Target, a plasmid stabilization system protein from Desulforamulus ruminis: MDENEKHYRVVISQHANGRMWKHFYFLARVSEKAAEQMLNTMLKDIRSLETLPMRNPFYESSYLPENKYRYLLSAQRYRIVYFIEKAESTVYVEDIEDCRQSY

Starting design, a 74-residue minibinder: MFGLSDYSEEELERLVRDAIEVFRFIAAGGDSEAMRRLLESFPDISLEQIAYAQESEVISDEMKALAKAILRRR

Predicted structure:
């Protein structure tokens, strides 16, 4: 996190946070243990964006700008959608999708 | 905005446990007094996640408002 390796601050938008709760509650209705494990995994995956956030592929969509948003797969089911604001050394997580609904 | 990098690993672990307690509260249909007791027991990280859960239909407007009120008081 010093001069030898750039670290980014990771921030979760209000929208992505709401989607995270929605996904959590949907799973918790089936299994509290599974929901707990999912949220633990997801938070760790999101925190991993503190380093080398450009390593992940661009997120392609019909409604967002090209070559700006990227995504990270989490818990083998969710897509964490984010972008990098280099001027602020900050990663903004803007959405968390359920991949099973997308395809 | 929820600044995930502002919290320690231990605080994130507490957030996950508190999320289960929120789920249980909602599932039990708890009243306003139970809601207050629950949220008053939460650390800032858990209150922030609740307060900024915009667009989440699962977290009631009352719960979000209470979380924000507690945070302002701290």
């Amino acid at each position: 996190m010093d001069e030898n390796e750039k670290h980014y601050r990771v921030v979760i938008s209000q929208h992505a946070n709401g989607r995270m709760w929605k996904h959590f509650y949907f799973l918790a209705r089936v299994s509290e243990k599974a929901a707990e494990q999912m949220l633990n995994t997801m938070l760790k995956d999101i925190r991993s964006l503190e380093t080398l956030p450009m390593r992940n592929p661009f997120y392609e969509s019909s409604y967002l700008p090209e070559n700006k948003y990227r995504y990270l797969l989490s818990a083998q089911r969710y897509r964490i959608v984010y972008f990098i604001e280099k001027a602020e050394s900050t990663v903004y997580v803007e959405d968390i999708e359920d991949c099973r609904q997308s395809y | 905005m929820f600044g995930l990098s502002d919290y320690s690993e231990e605080e994130l672990e507490r957030l996950v446990r508190d999320a289960i307690e929120v789920f249980r509260f909602i599932a039990a249909g708890g009243d306003s007094e139970a809601m207050r007791r629950l949220l008053e027991s939460f650390p800032d990280i858990s209150l922030e996640q609740i307060a900024y859960a915009q667009e989440s239909e699962v977290i009631s407007d009352e719960m979000k408002a209470l979380a924000k009120a507690i945070l302002r008081r701290r």

The binder's opening loop runs along the target's R9–I12 strand, its first helix lies against helical target residues including W21, F24, E32 and L39, and a later loop reaches target Q14 and Y25. All structures and binding outcomes here are computed, and none has been measured.

Each variant changes one binder residue in the incumbent, the best design so far.

## Lysine at 4

Problem: What does L4→K do in the opening loop?

Solution: It is expected to hurt badly and is dropped. Leucine nestles against target V10, I12, I46 and R47, with a backbone hydrogen bond to V10. Lysine only grazes V10, and binder D6 loses its salt bridge to target R9. The loop probably gains too little elsewhere to compensate.

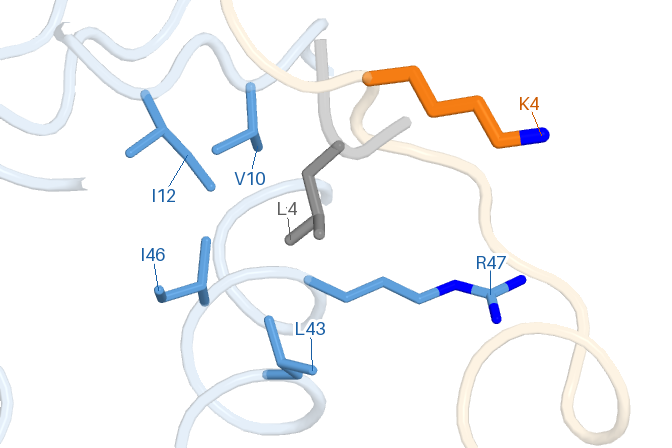
L4→K, with the old side chain gray, the new one orange, and target V10, I12, I46 and R47 blue. Each close-up shows one of several predicted models, with close polar atoms joined by dashes; some don't hold up in repeat predictions, and the text doesn't count them.

## Tyrosine at 9

Problem: How does E9→Y fare in the first helix?

Solution: Predicted binding is about level, so the incumbent stays. Glutamate skims target K44 and R47, whereas tyrosine lies against L43, I46 and R47 and hydrogen-bonds to the L43 backbone. The binder sits differently, so these contacts are not simply additions to the old interface.

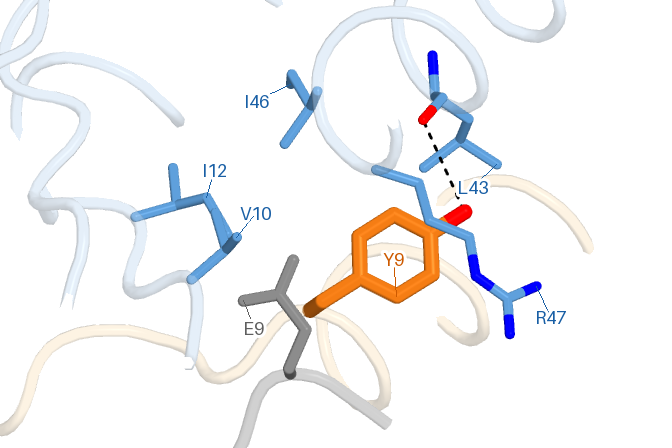
E9→Y near target L43, I46 and R47, with the old binder overlaid on the new pose.

## Arginine at 4

Problem: What follows from L4→R?

Solution: No real difference is expected, and leucine stays. Like lysine, arginine gives up leucine's packing, but here binder G3 gains a backbone hydrogen bond to target I12 and binder F2 meets target Q14. These gains may explain why the two positive residues fare so differently.

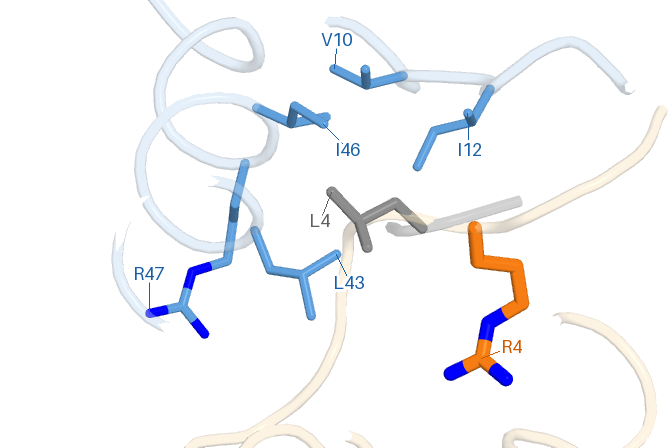
L4→R beside target V10, I12, I46 and R47.

## Asparagine at 54

Problem: Does Q54→N matter in the later loop?

Solution: The prediction hardly moves, and glutamine remains. Both side chains rest against target Q14, suggesting that the shorter amide still reaches its partner.

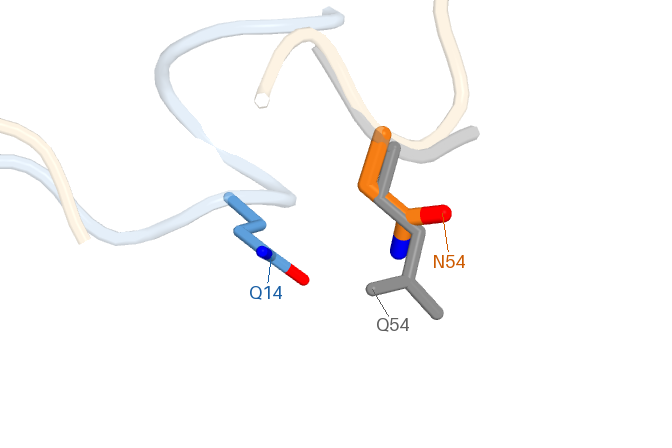
Q54→N beside target Q14.

## Aspartate at 13

Problem: What comes of E13→D, which shortens an acidic side chain in the first helix?

Solution: This change is expected to help, and the variant becomes the incumbent. Glutamate has no lasting target contact, and aspartate only brushes target N40. Packing is lost between binder L4 and target V10, and between binder I59 and target Y25. The contacts do not explain the gain.

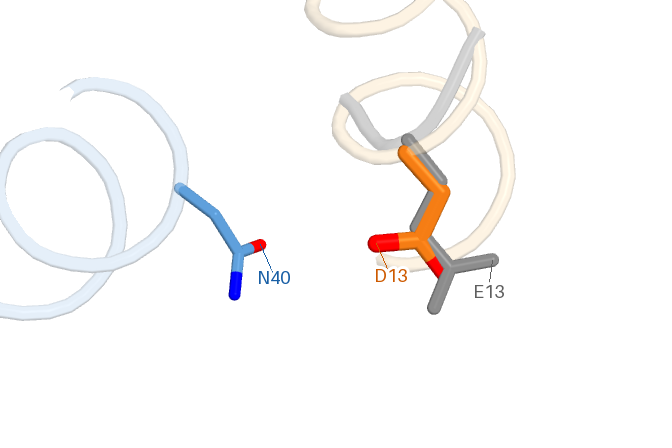
E13→D near target N40.

## Asparagine at 3

Problem: With D13 in place, how does the opening loop take G3→N?

Solution: It is expected to help and is carried forward. Either residue sits lightly against target R9, V10 and V11, while binder M1 loses target S13. Asparagine might restrain a loop that glycine leaves flexible, but no new contact accounts for the result.

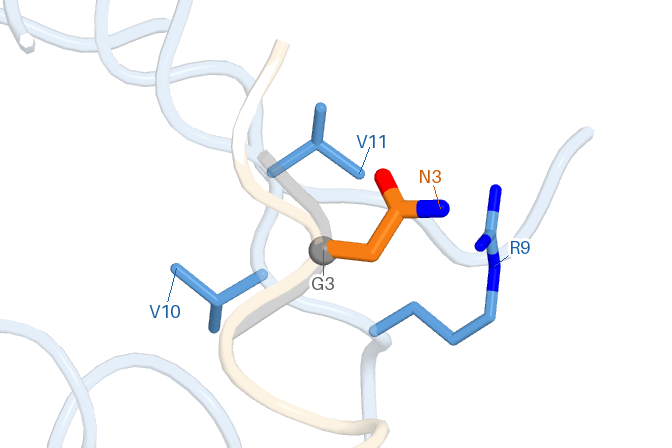
G3→N alongside target R9, V10 and V11.

## Glutamate at 24

Problem: What happens when R24→E reverses a charge on the first helix?

Solution: Modelled binding holds steady, and arginine stays. A salt bridge to target E32 gives way to neighboring negative charges, yet the packing against E32 persists. The bridge apparently contributes little.

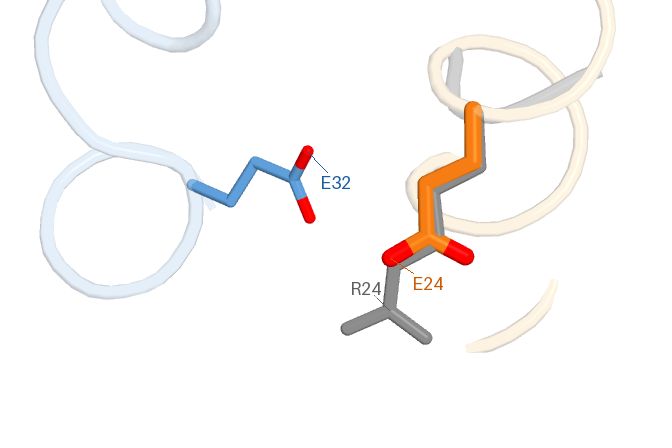
R24→E beside target E32.

## Tyrosine at 20

Problem: How does the first helix respond to I20→Y?

Solution: Tyrosine is expected to hurt, so it is set aside. Isoleucine fits among target F24, E32 and E36. Tyrosine hydrogen-bonds to E32 but loses the other two, and binder R24 stops packing against E32. A compact hydrophobic side chain seems to suit the surface beside the F24 ring better.

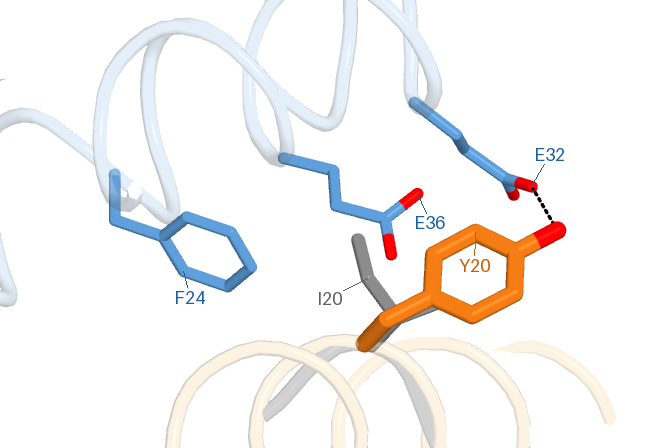
I20→Y among target F24, E32 and E36.

## Serine at 19

Problem: What does A19→S do by adding a hydroxyl to the same helix?

Solution: It is expected to hurt, and alanine remains. Alanine touches target W21 and F24, while serine keeps only F24, and binder L15 also loses W21. A polar group probably pays for shedding water beside these aromatic rings.

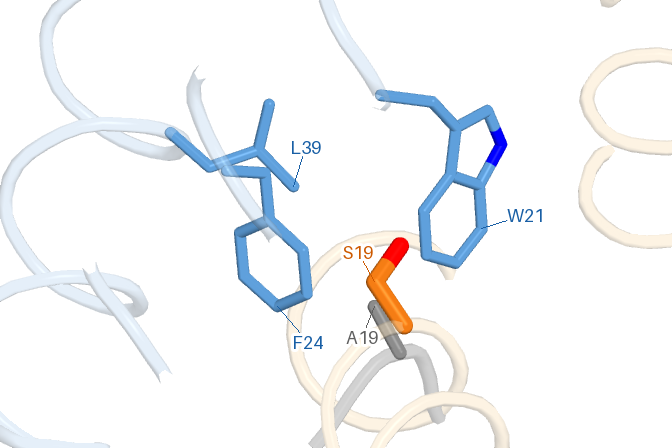
A19→S near target W21, F24 and L39.

## Leucine at 54

Problem: Where does Q54→L leave the design?

Solution: The change is expected to hurt greatly and is discarded. Glutamine both touches and hydrogen-bonds to target Q14, whereas leucine finds no stable partner. Binder Q49 also loses its hydrogen bond to target W21. Since asparagine is tolerated, a polar amide may matter more than length.

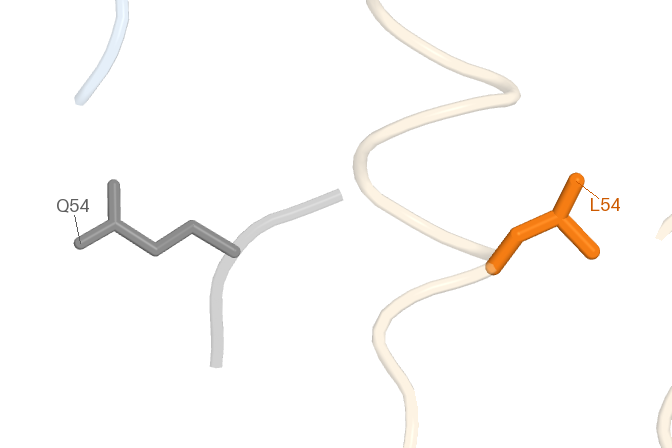
Q54→L, with the old binder overlaid on the new pose.

## Leucine at 24

Problem: What is the effect of removing a charge with R24→L?

Solution: Next to none is predicted, and the incumbent stands. Leucine leans on target E32 without arginine's salt bridge, again suggesting that the charge is dispensable.

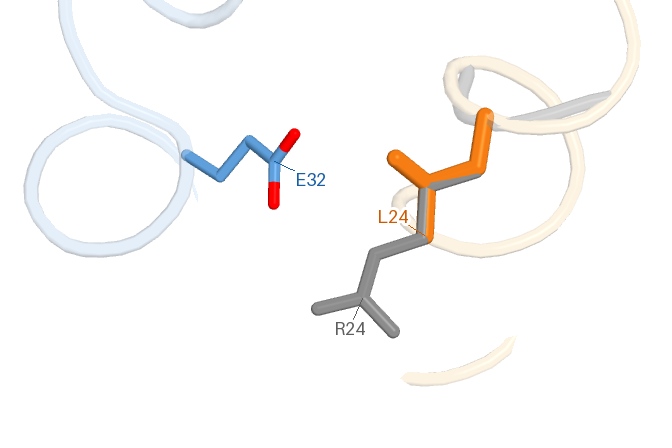
R24→L beside target E32.

## Glutamate at 58

Problem: How does V58→E play out in the later loop?

Solution: It is expected neither to help nor to hurt, so valine stays. Both residues contact target Y25. Glutamate's methylene groups may stand in for valine against the ring.

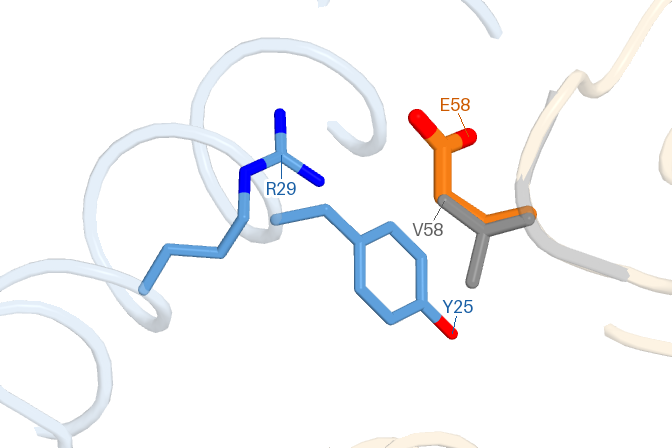
V58→E near target Y25 and R29.

## Alanine at 16

Problem: What if V16→A puts a smaller side chain on the first helix?

Solution: That is expected to hurt, and valine is retained. Valine spans target E36, L39 and N40, but alanine misses E36. Binder L15 also loses target W21, and binder Q49 loses hydrogen bonds to target N17 and W21. Valine's bulk may seat the helix in a way that supports these other contacts.

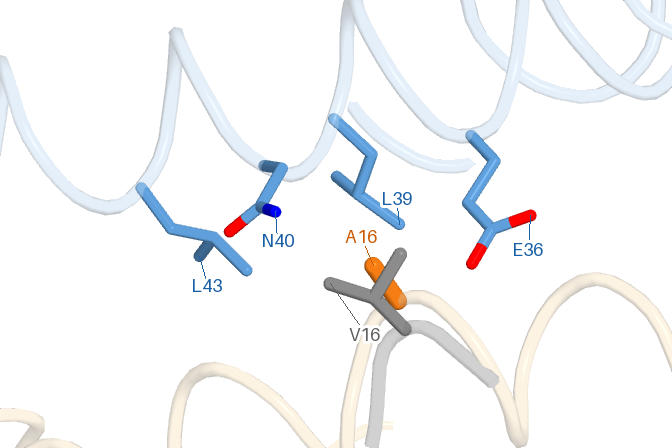
V16→A among target E36, L39, N40 and L43.

## Aspartate at 55

Problem: Does E55→D in the later loop alter the outlook?

Solution: The variant is predicted to match the incumbent and is not adopted. Neither acid holds a consistent target contact in this design, so length probably matters little.

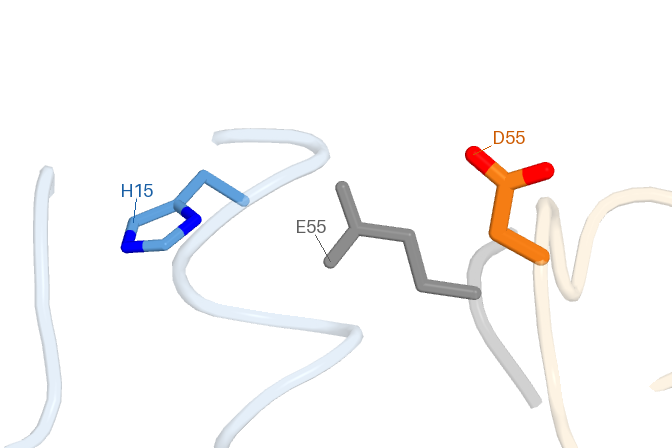
E55→D near target H15.

## Isoleucine at 3

Problem: How does N3→I compare with the incumbent?

Solution: Expected binding is much the same, and asparagine stays. Isoleucine turns glancing contacts with target R9 and V11 into firmer packing, without evident benefit. The advantage over glycine therefore seems not to require an amide.

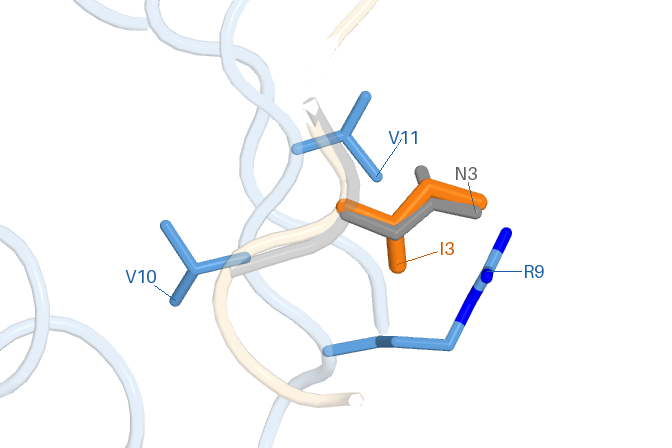
N3→I alongside target R9, V10 and V11.

## Alanine at 2

Problem: What does F2→A mean for the opening loop?

Solution: It is expected to hurt severely, and phenylalanine stays. The backbone hydrogen bond to target I12 survives, but packing against I12 and N17 disappears. Binder L4 also loses target R47. The ring likely anchors the loop in a way that backbone pairing alone cannot.

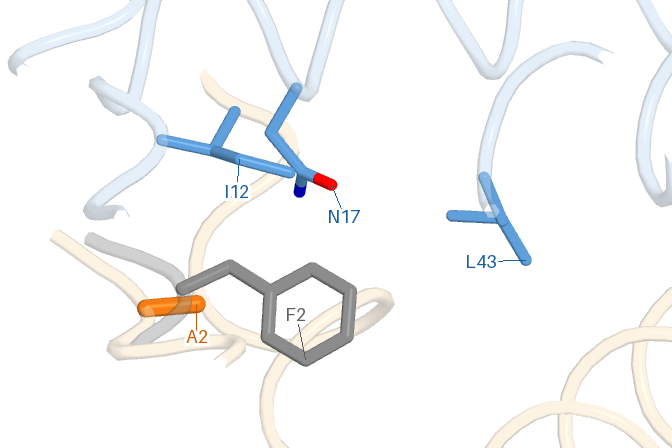
F2→A near target I12, N17 and L43.

## Lysine at 24

Problem: What results from exchanging positive residues with R24→K?

Solution: The prediction is essentially unchanged, so arginine remains. Lysine keeps the contact with target E32 but not the salt bridge, just as glutamate and leucine do.

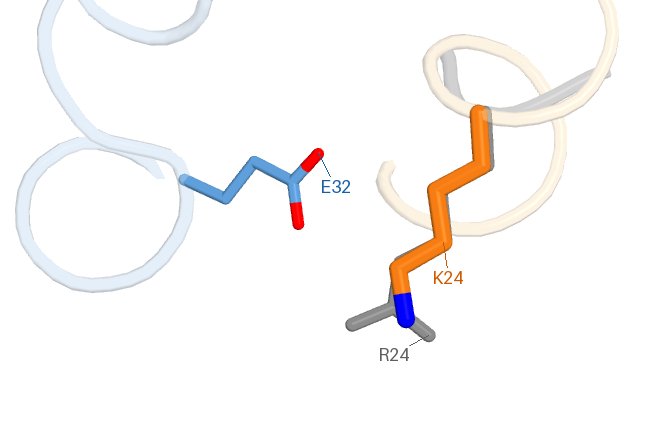
R24→K beside target E32.

## Aspartate at 58

Problem: How does the later loop take V58→D?

Solution: Aspartate is expected to hurt a great deal and is dropped. Valine's contact with target Y25 vanishes, and binder Q49 lets go of target N17 and W21. Because glutamate is tolerated, charge alone is an unlikely cause. Aspartate may be too short to offer the ring a nonpolar surface while holding its charge clear.

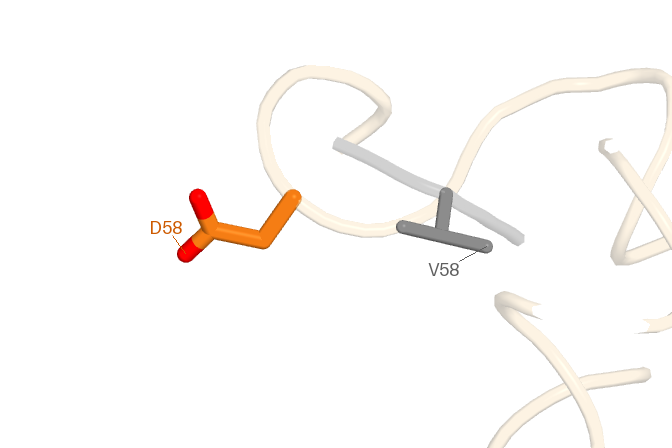
V58→D, with the old binder overlaid on the new pose.

## Serine at 55

Problem: What does the small, uncharged side chain of E55→S bring?

Solution: No appreciable shift is expected, and the incumbent stays. Neither residue engages the target steadily, and a new contact between binder F2 and target M20 brings no evident gain.

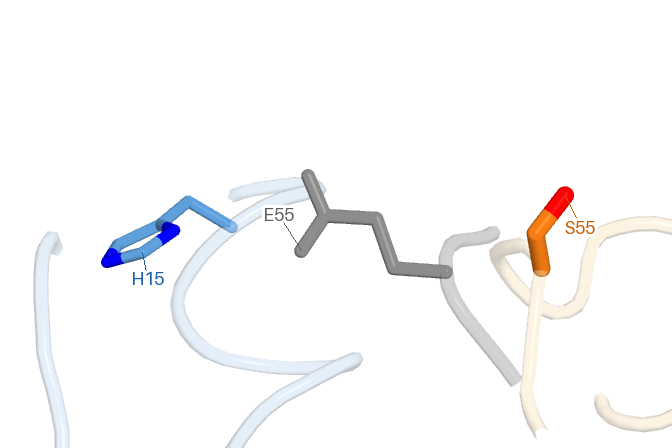
E55→S near target H15.

## The resulting design

The best design carries G3→N + E13→D and is predicted to bind far better than the start: MFNLSDYSEEELDRLVRDAIEVFRFIAAGGDSEAMRRLLESFPDISLEQIAYAQESEVISDEMKALAKAILRRR

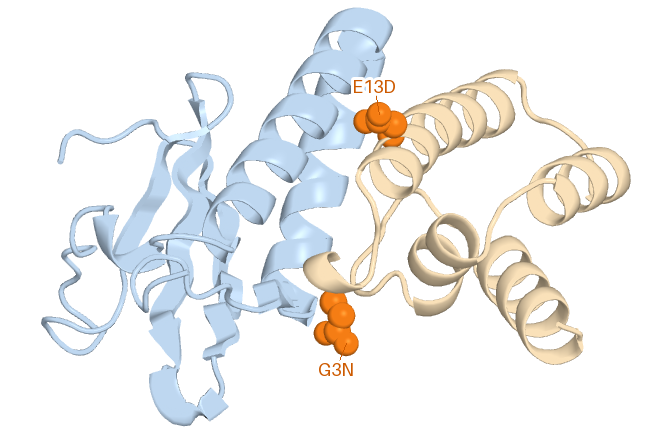
The final complex, with the target pale blue, the binder pale orange, and the side chains from G3→N + E13→D as orange spheres.

## What this target wants

Along the target's strand, the predictions favor backbone pairing with V10 and I12, supported by a large hydrophobic side chain at binder F2. Binder position 4 accepts leucine or arginine, and position 3 asparagine or isoleucine. Aspartate is preferred to glutamate at binder position 13, for reasons the contacts leave open.

Against the target's helices, they favor closely fitting nonpolar residues at binder V16, A19 and I20. In the later loop, they favor an amide at binder position 54 for target Q14, and a side chain at 58 that can lie against target Y25. Binder F23 and Q49 also sit in the interface but are untested, while positions 24 and 55 tolerate every replacement tried.

In the binder, the predictions argue against trimming F2 or V16 to alanine, and against lysine at 4, serine at 19, tyrosine at 20, leucine at 54 and aspartate at 58.